# A nanobody interface on a receiver domain

The surface covered by this nanobody took in parts of two helices, the loops that follow them and the strand at the start of the chain. It belonged to a cyclic-phosphate processing receiver domain-containing protein from Pseudomonadota, of which the sequence used may be one domain. All structures and binding effects described here were computed, and none should be taken as an experimental result.

Target sequence: MKVFLDDERATPEGWTRAYWPNEAIRLLETGVVEELSLDHELGDDERGTGYDVILWIEEAVALRDFRPAQIFVHSGKLASA

Starting nanobody: QVQLQESGGGLVQAGGSLRLSCAASGTTISGYPMGWYRQAPGKERELVAGITDDGTAGYADSVKSRFTISRDNAKNTVYLQMNSLKPEDTAVYYCAAGSSTYLRWMYWGQGTQVTVSS

Structure prediction before any mutation:
């Protein structure tokens, strides 16, 4: 599964949309997410929503034995696997 | 103590459907993520579908739109509905249960054979 976390851009073909960090996190918890593409606004002054997903992943790998997905950042073009 | 028992496997023609069931005993599944793995001869075991305790489902790209995972917490059972089956879906299918604390598979069933003929 490929997850696209963005609240504005159109979802690329073959990708699953998540609008918010909690939606992306729930999908990650299924275990089938192999690729995650995050909005380039991560780490913005308002602590962009994608940053919360990165923090969740780091904790899950360290404390919960989670196997991490490949993480990409997108802007005007979708990052590839 | 905790046991998972798969059923519903068998021989089916390509394009056909099967519904696998996984009955749990020794615990309730209501707080645990559940998953279906498969292993074809000579291949590594792969996760084809997962479902969180709150019902969020995810699918491997190879089975997306053809397979549906669901859970019935009242029956302590998880299901895999497999539609539009292909010969490459031939494998032993395993049910797995996770942990409320860890995002790893703690318990495994013995597997049920699915064979898809062309």
């Amino acid at each position: 599964m490929k997850v696209f976390l963005d609240d504005e851009r159109a979802t690329p073909e073959g990708w699953t949309r998540a609008y918010w960090p909690n939606e992306a996190i729930r999908l990650l918890e299924t275990g089938v997410v192999e690729e995650l593409s995050l909005d380039h606004e991560l780490g913005d002054d308002e602590r962009g929503t994608g940053y919360d997903v990165i923090l969740w992943i780091e904790e899950a790998v360290a404390l919960r034995d989670f196997r991490p997905a490949q993480i990409f950042v997108h802007s005007g073009k979708l990052a590839s696997a | 103590q905790v046991q998972l028992q798969e059923s519903g496997g068998g021989l089916v023609q390509a394009g056909g459907s099967l519904r696998l069931s996984c009955a749990a005993s020794g615990t309730t599944i209501s707080g645990y993520p559940m998953g279906w793995y498969r292993q074809a001869p000579g291949k590594e075991r792969e996760l084809v579908a997962g479902i969180t305790d709150d019902g969020t489902a995810g699918y491997a790209d190879s089975v997306k739109s053809r397979f549906t995972i669901s859970r019935d917490n009242a029956k302590n059972t998880v299901y895999l509905q497999m539609n539009s089956l292909k010969p490459e879906d031939t494998a032993v299918y395993y049910c797995a249960a996770g942990s409320s604390t860890y995002l790893r598979w703690m318990y495994w069933g013995q597997g049920t054979q699915v064979t898809v003929s062309s």

Residues were numbered sequentially along each chain, without an antibody numbering scheme. Each candidate carried one nanobody substitution and was compared with the parent sequence, the best design up to that point.

## The CDR3 and CDR2 contacts

With R104F in CDR3, predicted affinity for the target decreased. The arginine had lain against target D65 and formed a salt bridge with it. Phenylalanine offered no charge in return, and the candidate could not be placed reliably on the target, which suggested that the ion pair helped anchor the loop.

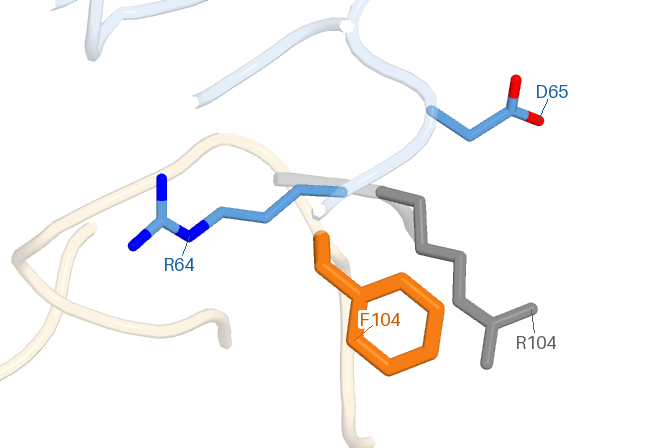
R104F is shown near target R64 and D65, with the old side chain in gray, the new one in orange and target residues in blue. Each close-up shows one of several predicted models, with close polar atoms joined by dashes; the discussion ignores those that don't recur across predictions.

For Y102T, also in CDR3, the computed binding verdict was neutral. Threonine rested against target R64 as tyrosine had. Elsewhere, binder D54 gained a salt bridge to target R26, while binder T101 lost its backbone hydrogen bond to R64. These changes may have offset each other, and tyrosine was retained.

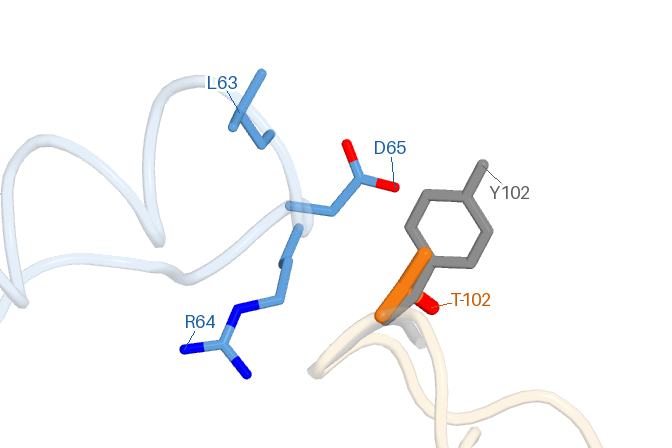
Y102T is shown beside target L63, R64 and D65.

Modelled engagement of the target by the T56Q candidate waned. This CDR2 threonine had leaned on R26 in a target helix, whereas glutamine yielded no dependable binding geometry. A longer, more flexible side chain probably suited the close contact less well.

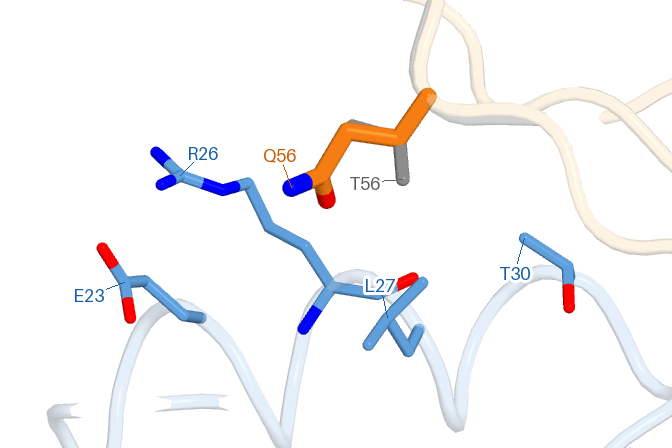
T56Q is overlaid on the parent's pose, with target R26, L27 and T30.

Introducing Y102L brought an improvement in predicted binding. Leucine kept tyrosine's contact with target R64. An aliphatic side chain may have fitted the hydrocarbon stem of that arginine better, although the contacts alone did not show why. This candidate became the parent sequence.

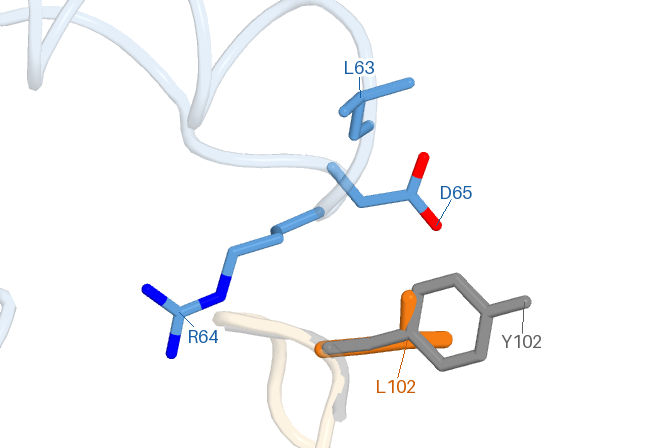
Y102L is shown beside target L63, R64 and D65.

In the case of R104L, expected affinity fell sharply. The salt bridge to target D65 was no longer possible, and no convincing complex emerged. Since leucine had now fared poorly as well as phenylalanine, hydrophobic bulk appeared to be no replacement for positive charge opposite this aspartate.

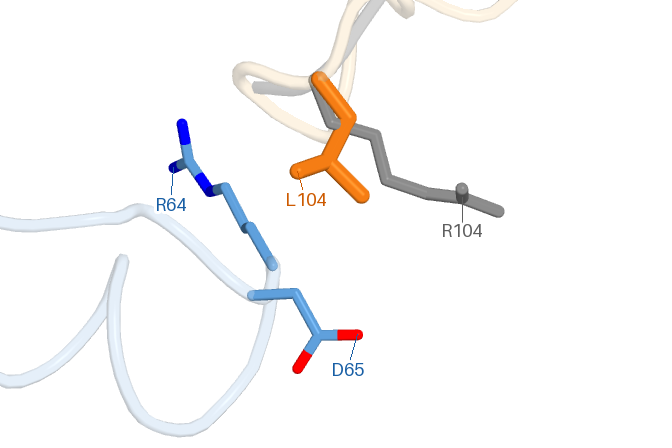
R104L is shown near target R64 and D65.

## Around CDR2 and the target's R64 loop

The predicted verdict on Y59W was neutral. The CDR2 tyrosine had only grazed target M1 and V32. With tryptophan, the position lay against M1 and made a backbone-to-backbone hydrogen bond with it, and binder D61 also came to touch M1 and hydrogen-bond to its backbone. Binder K64, however, lost a hydrogen bond to target T16. The exchange gave no net advantage and was not kept.

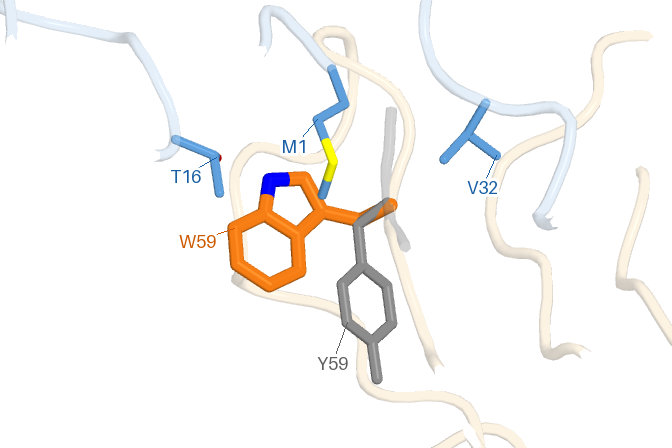
Y59W is shown with target M1, T16 and V32.

Computed engagement weakened greatly with G50K. The glycine in CDR2 had made slight contact with target T30 and V32, and the lysine candidate found no credible position on the target. Glycine has no side chain, so a long, charged one probably had too little room and was costly to bury.

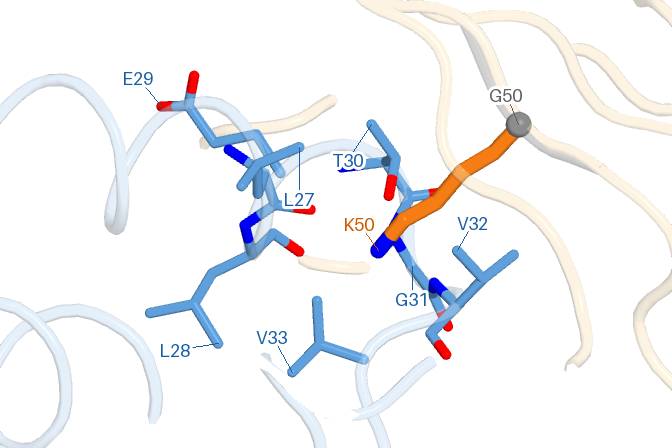
G50K is overlaid on the parent's pose, facing target L27 through V33.

Making the L102F substitution in CDR3 produced a decline in modelled binding. Phenylalanine still met target R64, so no lost contact accounted for the result. Both aromatic residues had now ranked below leucine, hinting that a flat ring was a poorer fit here.

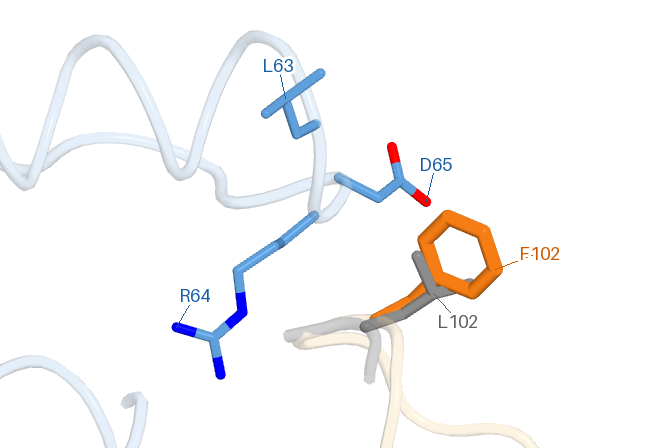
L102F is shown beside target L63, R64 and D65.

With D54T in CDR2, predicted affinity dropped steeply. The aspartate had only brushed target R26 in the parent sequence, yet without it no reliable arrangement was found. Its negative charge likely attracted the arginine even without tight contact, a reading consistent with the salt bridge seen in the Y102T candidate.

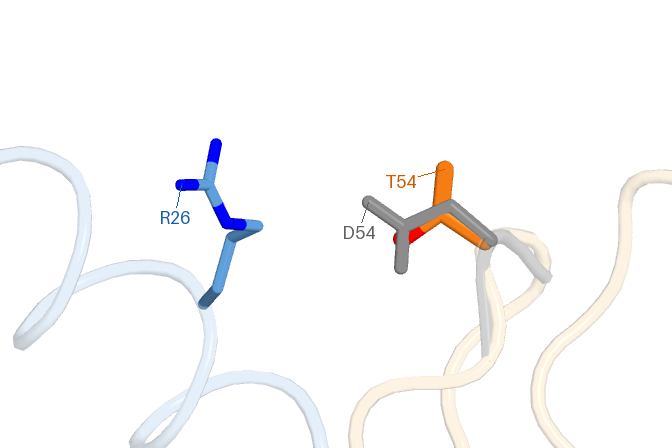
D54T is overlaid on the parent's pose, near target R26.

For T56S, the computed verdict was strongly unfavorable. Threonine had been nestled against target R26 and L27, and serine left the binding geometry uncertain. Serine keeps the hydroxyl but lacks the methyl group, so that small nonpolar branch probably mattered, either by filling space or by steadying the local backbone.

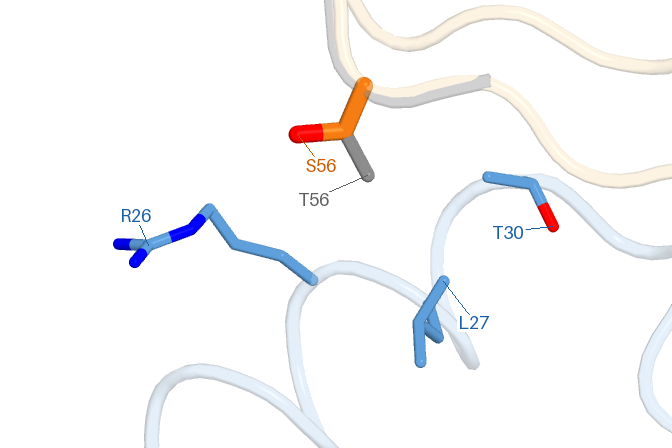
T56S is overlaid on the parent's pose, with target R26, L27 and T30.

Predicted engagement by the G58F candidate fell away markedly. This CDR2 glycine had skimmed target M1, T30 and V32, while phenylalanine gave no trustworthy complex. As at position 50, light contact from a glycine may have meant that the surfaces were already too close to admit a large side chain.

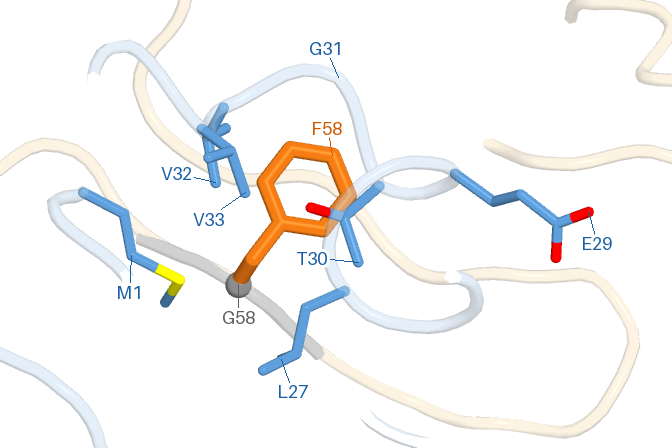
G58F is overlaid on the parent's pose, near target M1, T30 and V32.

## The W56 patch, the R26 helix and the first strand

Introducing L103F in CDR3 improved predicted binding. Leucine had sat against target W56, R64 and F66, with a backbone-to-backbone hydrogen bond to R64. Phenylalanine preserved all of this and also reached target E29. The larger ring apparently filled this partly aromatic patch more completely, and the candidate became the parent sequence.

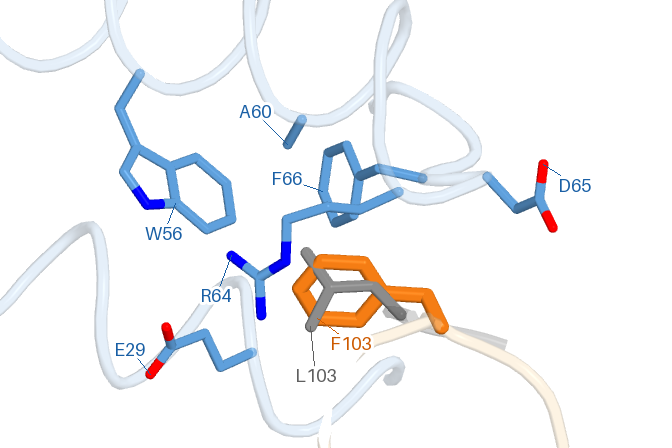
L103F is shown among target E29, W56, R64 and F66.

In the case of T56D, expected affinity decreased severely. Threonine's contacts with target R26 and L27 gave way to an unresolved binding position, even though aspartate might in principle have paired with the arginine. Together with glutamine and serine, it suggested that this site called for threonine's compact, partly nonpolar shape.

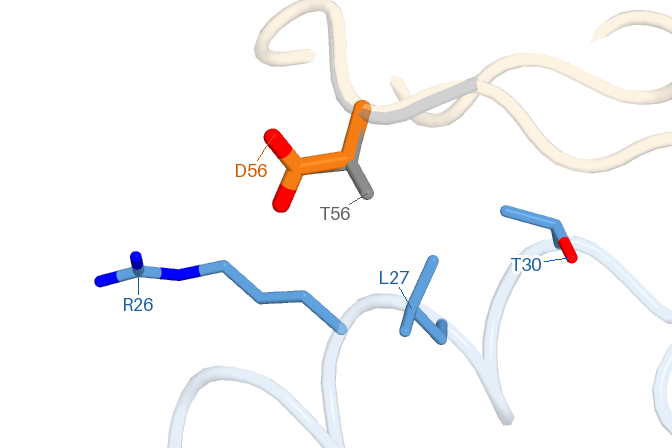
T56D is overlaid on the parent's pose, with target R26, L27 and T30.

The modelled verdict on T52D was decidedly unfavorable. This CDR2 threonine had rested on target E29 and T30, and the aspartate candidate could not be positioned with any assurance. Placing a carboxylate beside E29 would be expected to cause repulsion.

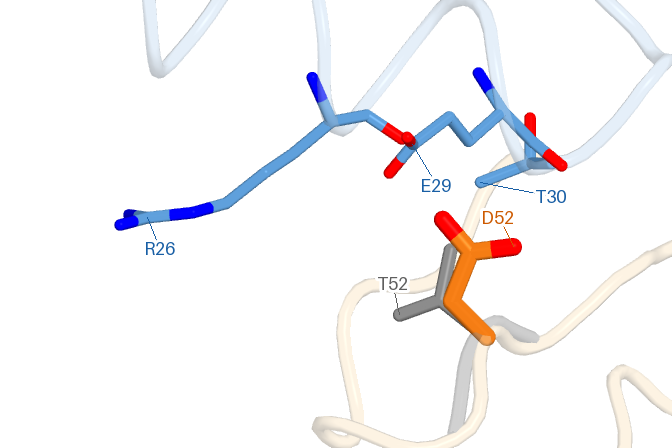
T52D is overlaid on the parent's pose, with target R26, E29 and T30.

Computed engagement strengthened with Y59S. Serine touched target M1 and V32 as lightly as tyrosine had, but binder D61 now lay against M1 and hydrogen-bonded to its backbone. Tryptophan had brought the same D61 contacts without benefit, so they could not be the whole explanation, and shedding a bulky ring may have helped. This candidate became the parent sequence.

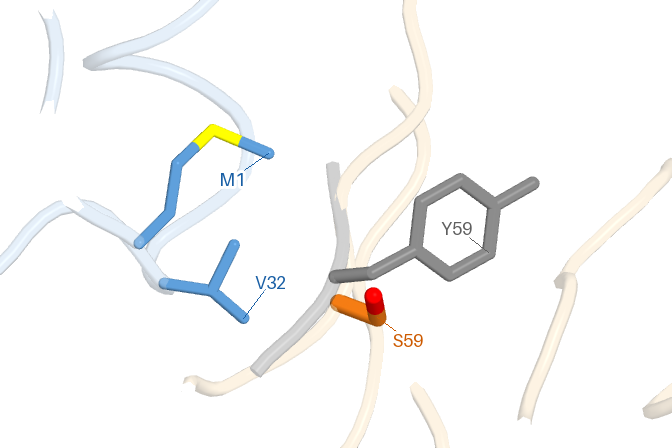
Y59S is shown with target M1 and V32.

## The flanks of the CDR3 and CDR2 contacts

Introducing L102T gave no appreciable shift in predicted binding. Threonine maintained the contact with target R64, and leucine was retained. Threonine had now roughly matched both tyrosine and leucine, in different parent sequences, so the preference at this position was probably modest.

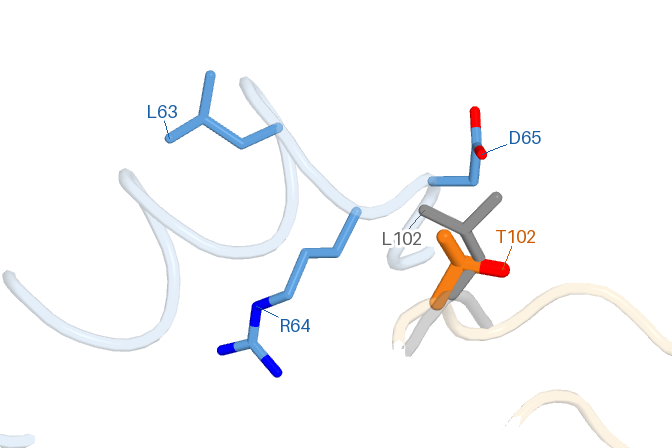
L102T is shown beside target L63, R64 and D65.

With G98R in CDR3, expected affinity stayed about level. Glycine had made no persistent contact, whereas arginine formed a salt bridge with target E29 and a hydrogen bond to its backbone. Binder S100 also gained a backbone hydrogen bond to target R64. The new arginine lay close to R64, however, and repulsion may have cancelled these gains. Glycine was kept.

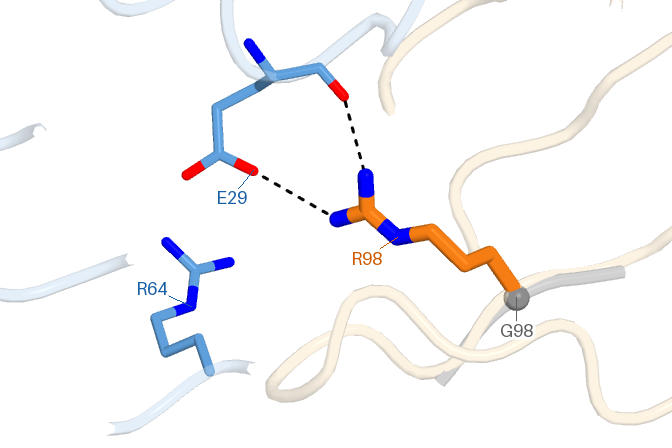
G98R is shown with target E29 and R64.

For A57L in CDR2, the predicted verdict was unfavorable. Alanine and leucine both made only glancing contact with target M1, L27 and T30. The extra bulk therefore bought no closer fit, but the contacts did not explain the decline.

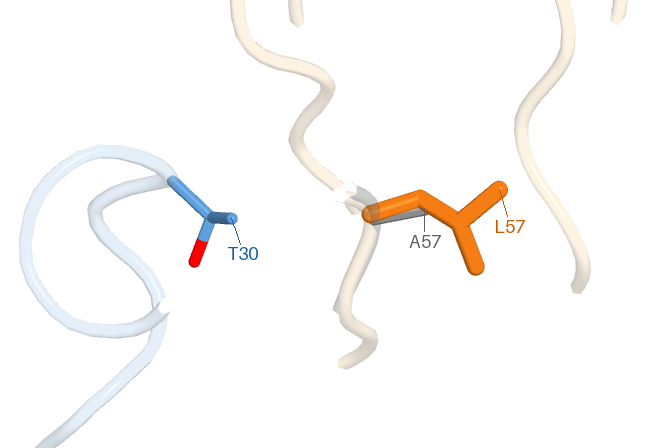
A57L is shown near target T30.

Modelled engagement by the R104G candidate diminished greatly. Glycine made no lasting contact with the target, forfeiting both the arginine's close fit against D65 and its salt bridge. Aromatic, aliphatic and absent side chains had all fared worse here, pointing to the lost charge as the common cause.

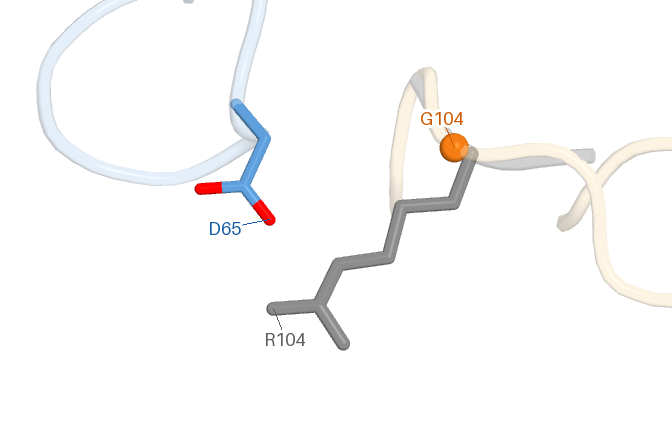
R104G is shown near target D65.

## What the target's surface favored

The best design combined Y59S, Y102L and L103F. Its predicted binding was far better than that of the starting nanobody, although the modelled interface was only moderately certain.

Final nanobody: QVQLQESGGGLVQAGGSLRLSCAASGTTISGYPMGWYRQAPGKERELVAGITDDGTAGSADSVKSRFTISRDNAKNTVYLQMNSLKPEDTAVYYCAAGSSTLFRWMYWGQGTQVTVSS

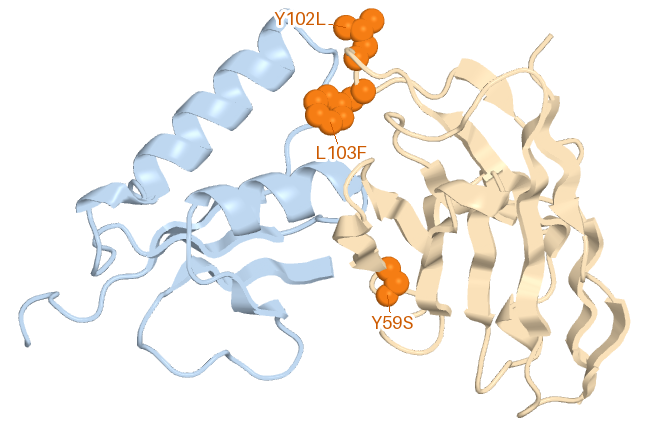
The final complex is shown with the target in pale blue, the binder in pale orange and the side chains that differ from the start as orange spheres.

In CDR3, the predictions favored a positively charged arginine at binder position 104 opposite target D65, and an aromatic ring at 103 against target W56, F66, R64 and E29. Backbone hydrogen bonds from binder residues 101 and 103 held R64. Position 102 suited leucine or threonine, with no gain from a ring.

In CDR2, they favored a negative charge at 54, which formed a salt bridge with target R26 in the final model, and threonines at 52 and 56 against the same helix. Small residues were preferred at 50, 57, 58 and 59. In the framework, where no substitutions were tried, L47 covered target G31 and V32, and D61 engaged target M1 and K2 despite the like charge of E34 nearby.

The changes to avoid, according to these predictions, were removing the charge at 54 or 104, placing an acid beside target E29, altering the shape of T56, and crowding the CDR2 glycines with large side chains.